# Varying a nanobody against ribonuclease VapC

The target is ribonuclease VapC from Pseudonocardia: MIYLDTSAFLTLVRDEERESAAMHAYLRSTGERPALVSSTLLAIETRRGTLRTNPSRLPRVDMLLSTVTQTEISAAIVESASRLPDPLLRSLDAIHLATALLVREELDVLLTYDTRLRAAAEAHGLPTAAPGLSDATTTPTPSSTAAAPNAAE

The starting nanobody, numbered sequentially along its chain: AVQLQASGGGFVQPGGSLRLSCAASGFTSNIDAVGWFRQAPGKEREFVSYILLSDGNTYYEDSVKGRFTISRDNSKNTVYLQMNSLRAEDTATYYCAAFDLWRPGWDGDGATYWGQGTQVTVSS

However plausible they seem, all structures and binding effects here are computed, not measured.

## Trial 1: W102F and R103A

Q: In the binder's CDR3 loop, Trp102 rests against target Leu27, Arg33, Pro34 and Leu36, while binder Arg103 grazes target His24. How do W102F and R103A alter the interaction?

A: The predicted interaction is enhanced, and this variant becomes the running best. Phe102 trades target Pro34 for Leu12, Leu64 and Thr67, and its backbone hydrogen-bonds to His24. Binder Ala103 stays peripheral, while Trp106 gains target Val13, Arg14 and Arg60. The smaller ring may fit the leucine-rich pocket better, and shedding positive charge may suit an arginine-rich target, but neither effect is isolated.

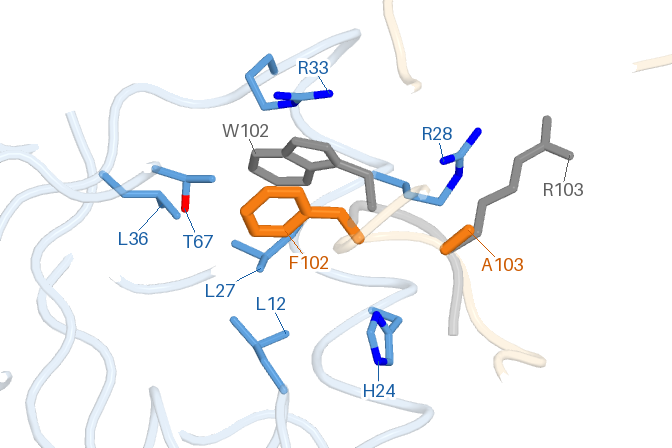
W102F and R103A near target Leu12, His24 and Leu27, with old side chains gray, new ones orange and target residues blue. Only one of the repeated predictions is pictured each time, with dashes for its possible hydrogen bonds; a bond that most other predictions lack is treated as absent in the text.

## Trial 2: F102W and W106E

Q: Binder Phe102 occupies that pocket, and Trp106 lies against target Val13, Arg14, Asp15, Arg57 and Arg60. With F102W and W106E, does the binder retain less affinity than the running best?

A: No, predicted affinity is about the same, so the running best stays. Glu106 only brushes target Asp15, but binder Ala33 and Leu52 gain target Met63, and binder Leu101 packs against target Arg60. These gains may offset the loss.

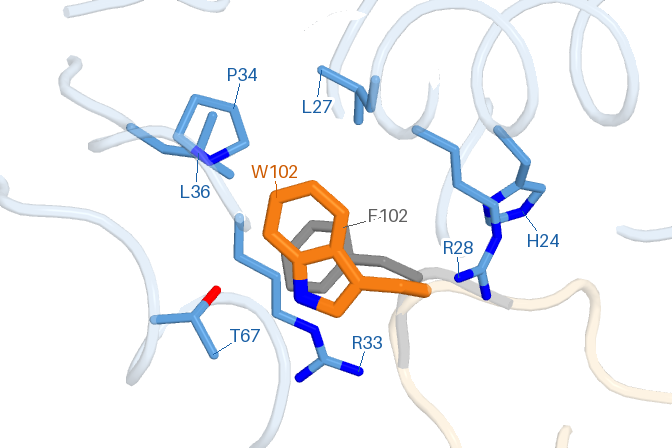
F102W among target Leu27, Arg33, Pro34 and Leu36.

## Trial 3: P104L and W106R

Q: Binder Pro104 leans on target His24, and binder Trp106 covers the patch around target Arg60. What follows from P104L and W106R?

A: Decline, predicted to be large. Leu104 still meets target His24, but Arg106 only skims target Asp15 and the binder shifts. Losing proline's rigidity may loosen the loop, and the target's arginines may repel the added charge.

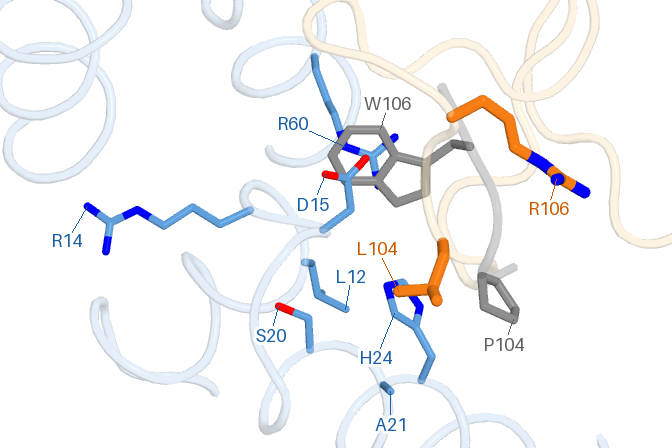
P104L and W106R near target Asp15, His24 and Arg60.

## Trial 4: L101Y and G108I

Q: Binder Leu101 nestles against target Met63 and Leu64, its backbone hydrogen-bonding to Arg60. Binder Gly108 grazes target Arg57. Do L101Y and G108I render the binder less effective?

A: Yes, far less effective in the prediction. No reliable bound arrangement emerges, so new contacts are unknown. Either larger side chain might crowd the interface.

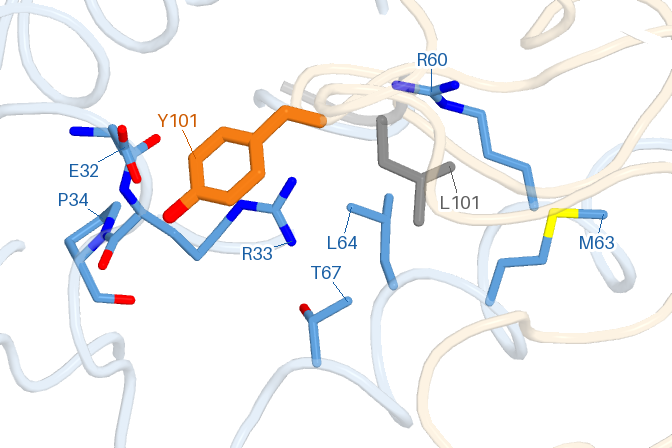
L101Y overlaid on the earlier pose, near target Arg60, Met63 and Leu64.

## Trial 5: D32Q and L101Q

Q: Binder Asp32, in CDR1, forms a salt bridge with target Arg33, and binder Leu101 touches target Met63 and Leu64. How do D32Q and L101Q alter the interaction?

A: The modelled interaction is greatly diminished, and the binder cannot be placed confidently. Neutralizing the salt bridge's acid and putting a polar amide on a hydrophobic surface could both contribute.

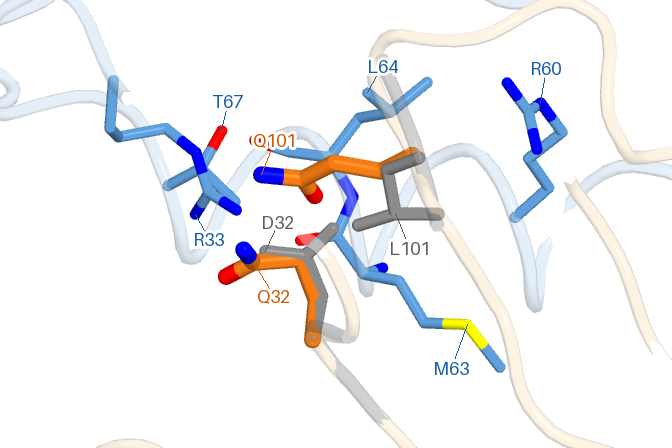
D32Q and L101Q overlaid on the earlier pose, near target Arg33, Met63 and Leu64.

## Trial 6: Y50D and L101Q

Q: Binder Tyr50, in CDR2, and Leu101 both contact target Met63. Does the variant with Y50D and L101Q retain less affinity?

A: Yes, it is predicted to retain far less, with no dependable pose. Aspartate and glutamine are probably poor partners for methionine's nonpolar side chain.

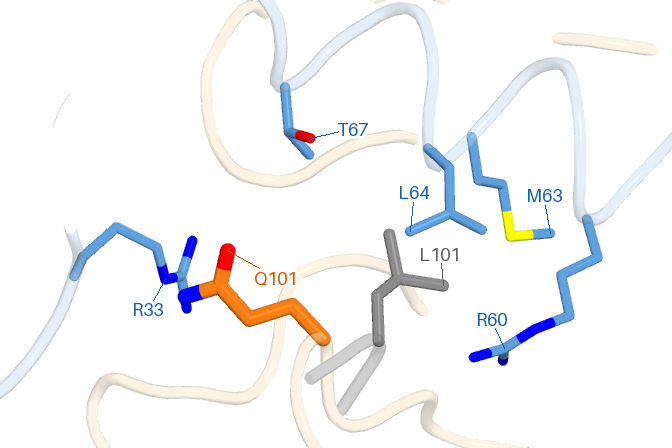
L101Q overlaid on the earlier pose, beside target Met63 and Leu64.

## Trial 7: L101Y and P104L

Q: Binder Leu101 meets target Met63 and Leu64, while binder Pro104 meets target His24. What verdict describes the consequence of L101Y and P104L?

A: Decline, and a steep one by prediction. No trustworthy contacts are available to explain it. Each replacement also appears in an earlier unfavorable pair, so either could be responsible.

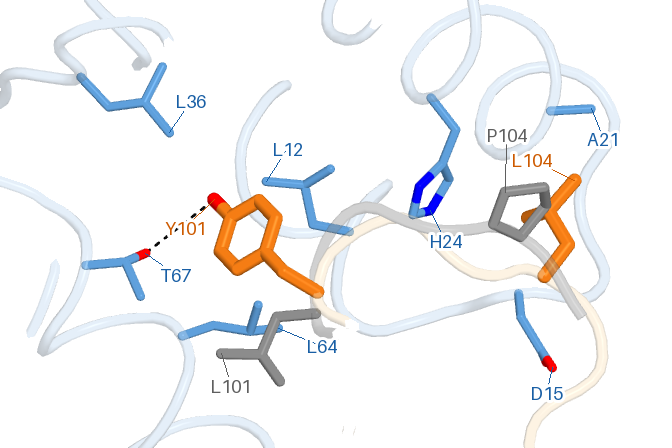
L101Y and P104L near target His24, Leu64 and Thr67.

## Trial 8: N30R and W106D

Q: Binder Asn30, in CDR1, makes a backbone hydrogen bond to target Arg33, and binder Trp106 spans target Val13 and Arg60. Do N30R and W106D make the binder less effective?

A: Yes, weaker binding is expected. Arg30 keeps the bond and touches target Glu32, but approaches the like-charged target Arg28. Binder Asp106 scarcely reaches target Asp15. Repulsion and lost aromatic packing are plausible causes.

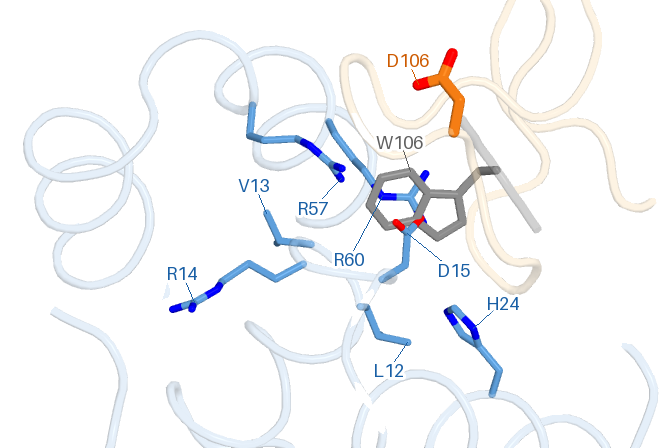
W106D near target Val13, Asp15 and Arg60.

## Trial 9: W106R and G108L

Q: Binder Trp106 covers a patch including target Arg57, which binder Gly108 grazes. How do W106R and G108L alter the interaction?

A: The computed interaction is diminished. Neither new residue holds a steady contact, and binder Phe102 loses target Leu64, suggesting a less snugly seated loop.

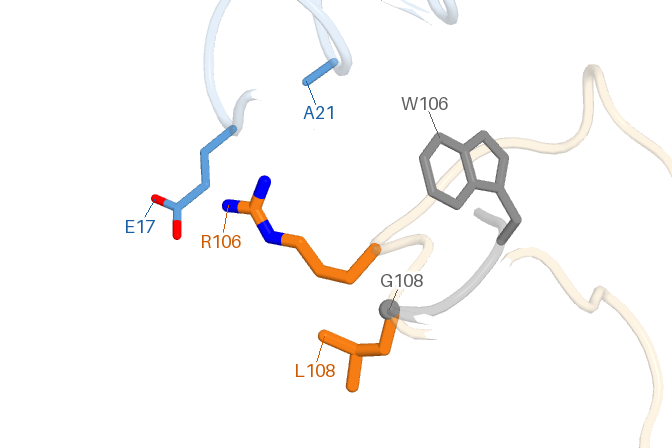
W106R and G108L near target Glu17 and Ala21, with the old binder overlaid on the new pose.

## Trial 10: F102R and W106E

Q: Binder Phe102 sits among the target's leucines, and binder Trp106 against target Val13 and Arg60. Do F102R and W106E leave less affinity?

A: Yes, predicted affinity falls. Arg102 hydrogen-bonds to the backbone of target Pro34, but loses Leu12, Leu64 and Thr67 and lies near the positive Arg33. Binder Glu106 makes no lasting contact. Since trial 2 tolerates W106E alongside an aromatic residue at 102, charge in the pocket is a likely problem.

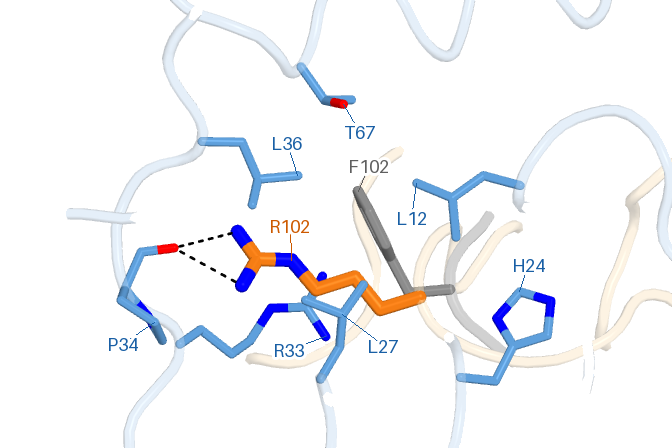
F102R among target Leu27, Arg33, Pro34 and Leu36.

## Trial 11: D32Y and F99A

Q: Binder Asp32 pairs with target Arg33, and binder Phe99, in CDR3, presses on target Met63. What do D32Y and F99A bring?

A: Decline, computed to be severe, with no credible placement of the binder. Removing both a charge pair and a hydrophobic support may explain it.

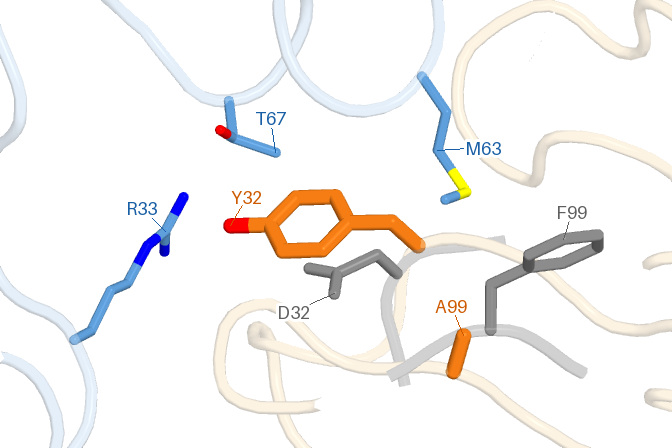
D32Y and F99A near target Arg33, Met63 and Thr67.

## Trial 12: Y50F and W106E

Q: Binder Tyr50 touches target Met63, and binder Trp106 the patch around target Arg60. Do Y50F and W106E render the binder less effective?

A: Yes, it is predicted to be less effective. Phe50 keeps target Met63, while binder Glu106 has no stable partner. Lost tryptophan packing probably matters here because the extra contacts of trial 2 do not appear.

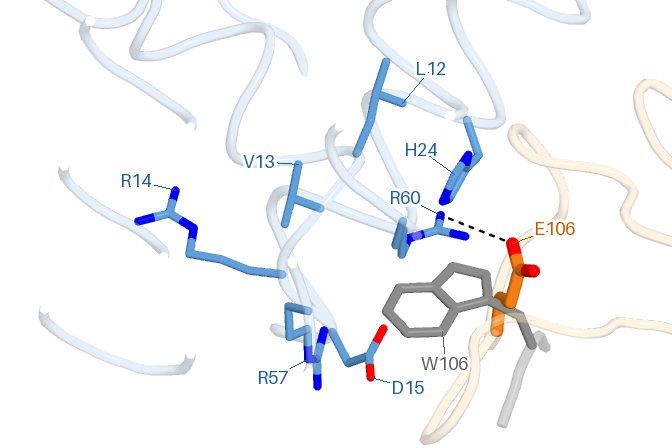
W106E near target Val13, Arg57 and Arg60.

## Trial 13: L101W and G108A

Q: Binder Leu101 fits against target Met63 and Leu64, and binder Gly108 skims target Arg57. How do L101W and G108A alter the interaction?

A: The predicted interaction is sharply diminished, leaving no reliable pose. Tyrosine, glutamine and tryptophan at 101 all accompany large losses, suggesting that leucine's size and hydrophobicity both matter, although it is never replaced alone.

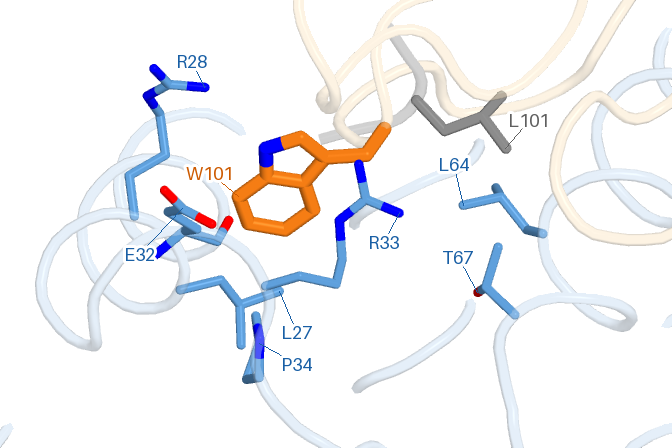
L101W overlaid on the earlier pose, near target Arg33, Leu64 and Thr67.

## Trial 14: F102Y and D109Y

Q: Binder Phe102 reaches target Thr67 in the leucine-rich pocket, while binder Asp109, also in CDR3, has no steady contact. Does the variant with F102Y and D109Y retain less affinity?

A: No, it is predicted to hold more, and becomes the running best. Tyr102 keeps the pocket contacts and adds a hydrogen bond to target Thr67, whereas Tyr109 only brushes target Ser56. Binder Ala33 and Leu52 gain target Met63, and binder Tyr50 gains target Pro59. A hydroxyl finding a polar partner is an attractive explanation, but D109Y may contribute.

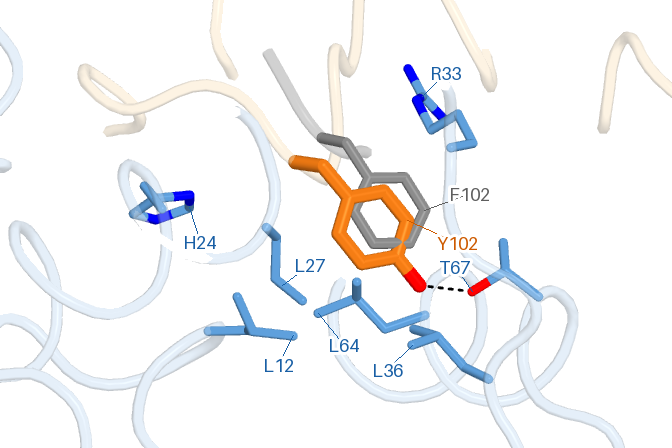
F102Y among target Leu12, Leu64 and Thr67.

## Trial 15: G105M and D107I

Q: In the binder's CDR3, Gly105 has no steady contact and Asp107 grazes target Arg57. What verdict sums up G105M and D107I?

A: Decline, modelled as large. Met105 reaches target Val13, Arg57 and Arg60, but the binder shifts, gaining polar contacts while its Asn30, Ala33 and Tyr50 lose earlier ones. The original residues may help shape the loop despite hardly touching the target.

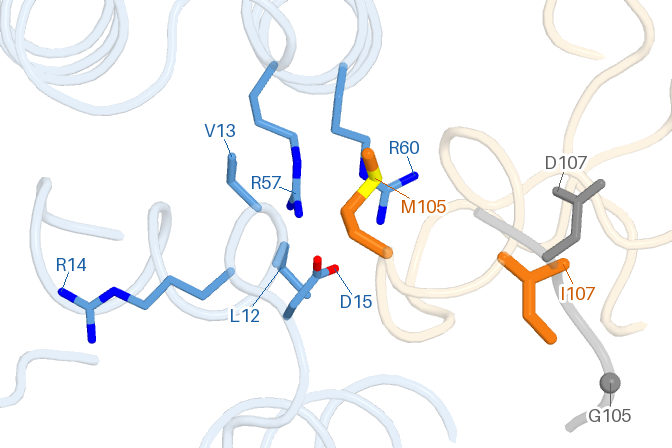
G105M and D107I near target Val13, Arg57 and Arg60, with the old binder overlaid on the new pose.

## Trial 16: Y102F and G110A

Q: Binder Tyr102 hydrogen-bonds to target Thr67, and the backbone of binder Gly110 to target Arg60. Do Y102F and G110A make the binder less effective?

A: Yes, far less effective by prediction. Both bonds disappear, the pose moves, and binder Phe47 and Tyr50 leave target Pro59. Phenylalanine serves well at 102 earlier, so alanine may be disturbing a backbone shape that needs glycine, though the effects are not separated.

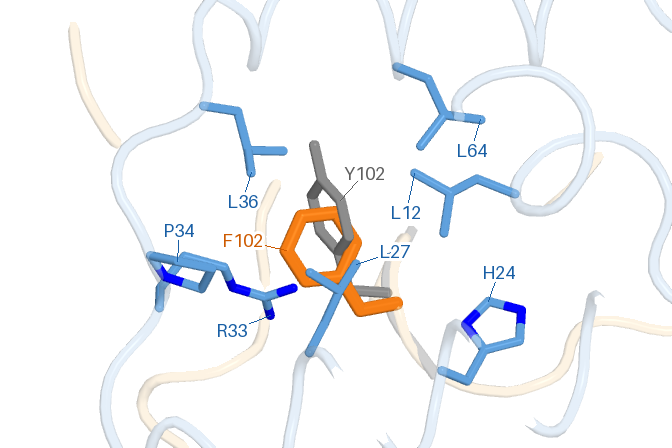
Y102F among target Leu27, Leu36 and Leu64.

## Trial 17: W106L and Y109R

Q: Beyond its earlier patch, binder Trp106 now touches target Leu12 and hydrogen-bonds to His24. Binder Tyr109 brushes target Ser56. How do W106L and Y109R alter the interaction?

A: The predicted interaction is greatly diminished. In a shifted pose, Leu106 keeps only target Arg60, and binder Arg109 finds no steady partner. Leucine probably cannot match tryptophan's broad ring, and the added positive charge may also hurt.

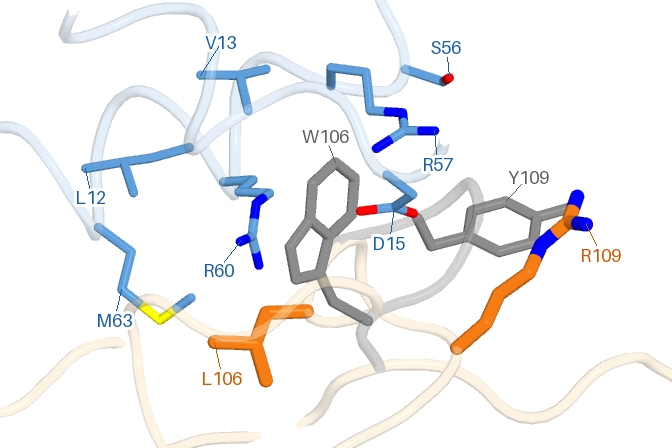
W106L and Y109R near target Val13, Ser56 and Arg60.

## What this target wants

The overall best comes from trial 14 and carries W102Y, R103A and D109Y relative to the start. It is predicted to bind far better than the starting design, with moderate confidence in the modelled interface.

Its sequence: AVQLQASGGGFVQPGGSLRLSCAASGFTSNIDAVGWFRQAPGKEREFVSYILLSDGNTYYEDSVKGRFTISRDNSKNTVYLQMNSLRAEDTATYYCAAFDLYAPGWDGYGATYWGQGTQVTVSS

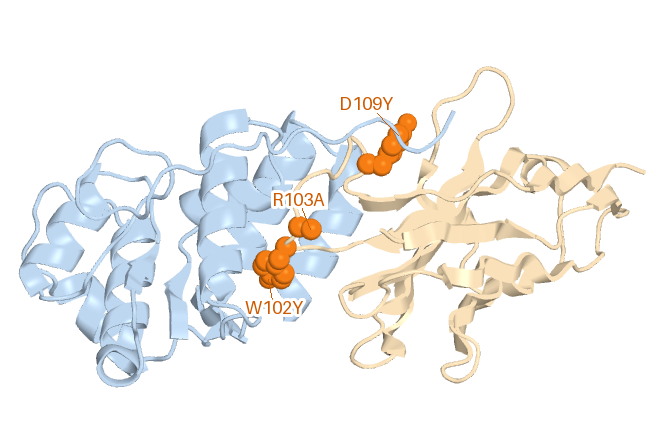
The final complex, with the target pale blue, the binder pale orange and side chains that differ from the start as orange spheres.

The predictions favor an interface led by the binder's CDR3. Leu101 covers target Met63 and Leu64, and an aromatic residue at 102, preferably tyrosine, fills the leucine-rich pocket beside target Thr67. Binder Trp106 spreads across target Val13 and nearby arginines, and its loss is tolerated only alongside F102W.

Around this core, they favor nonpolar packing from binder Ala33, Phe47, Tyr50, Leu52 and Phe99 over target Pro59 and Met63, with binder Asp32 and Asp100 pairing with target Arg33. Keeping the binder's Pro104 and glycines 105, 108 and 110 also appears helpful, probably for loop shape.

Because the replacements come in pairs, these preferences are inferences. The predictions argue against bulky or polar residues at 101, larger side chains in place of those glycines, and added positive charge facing this arginine-rich surface.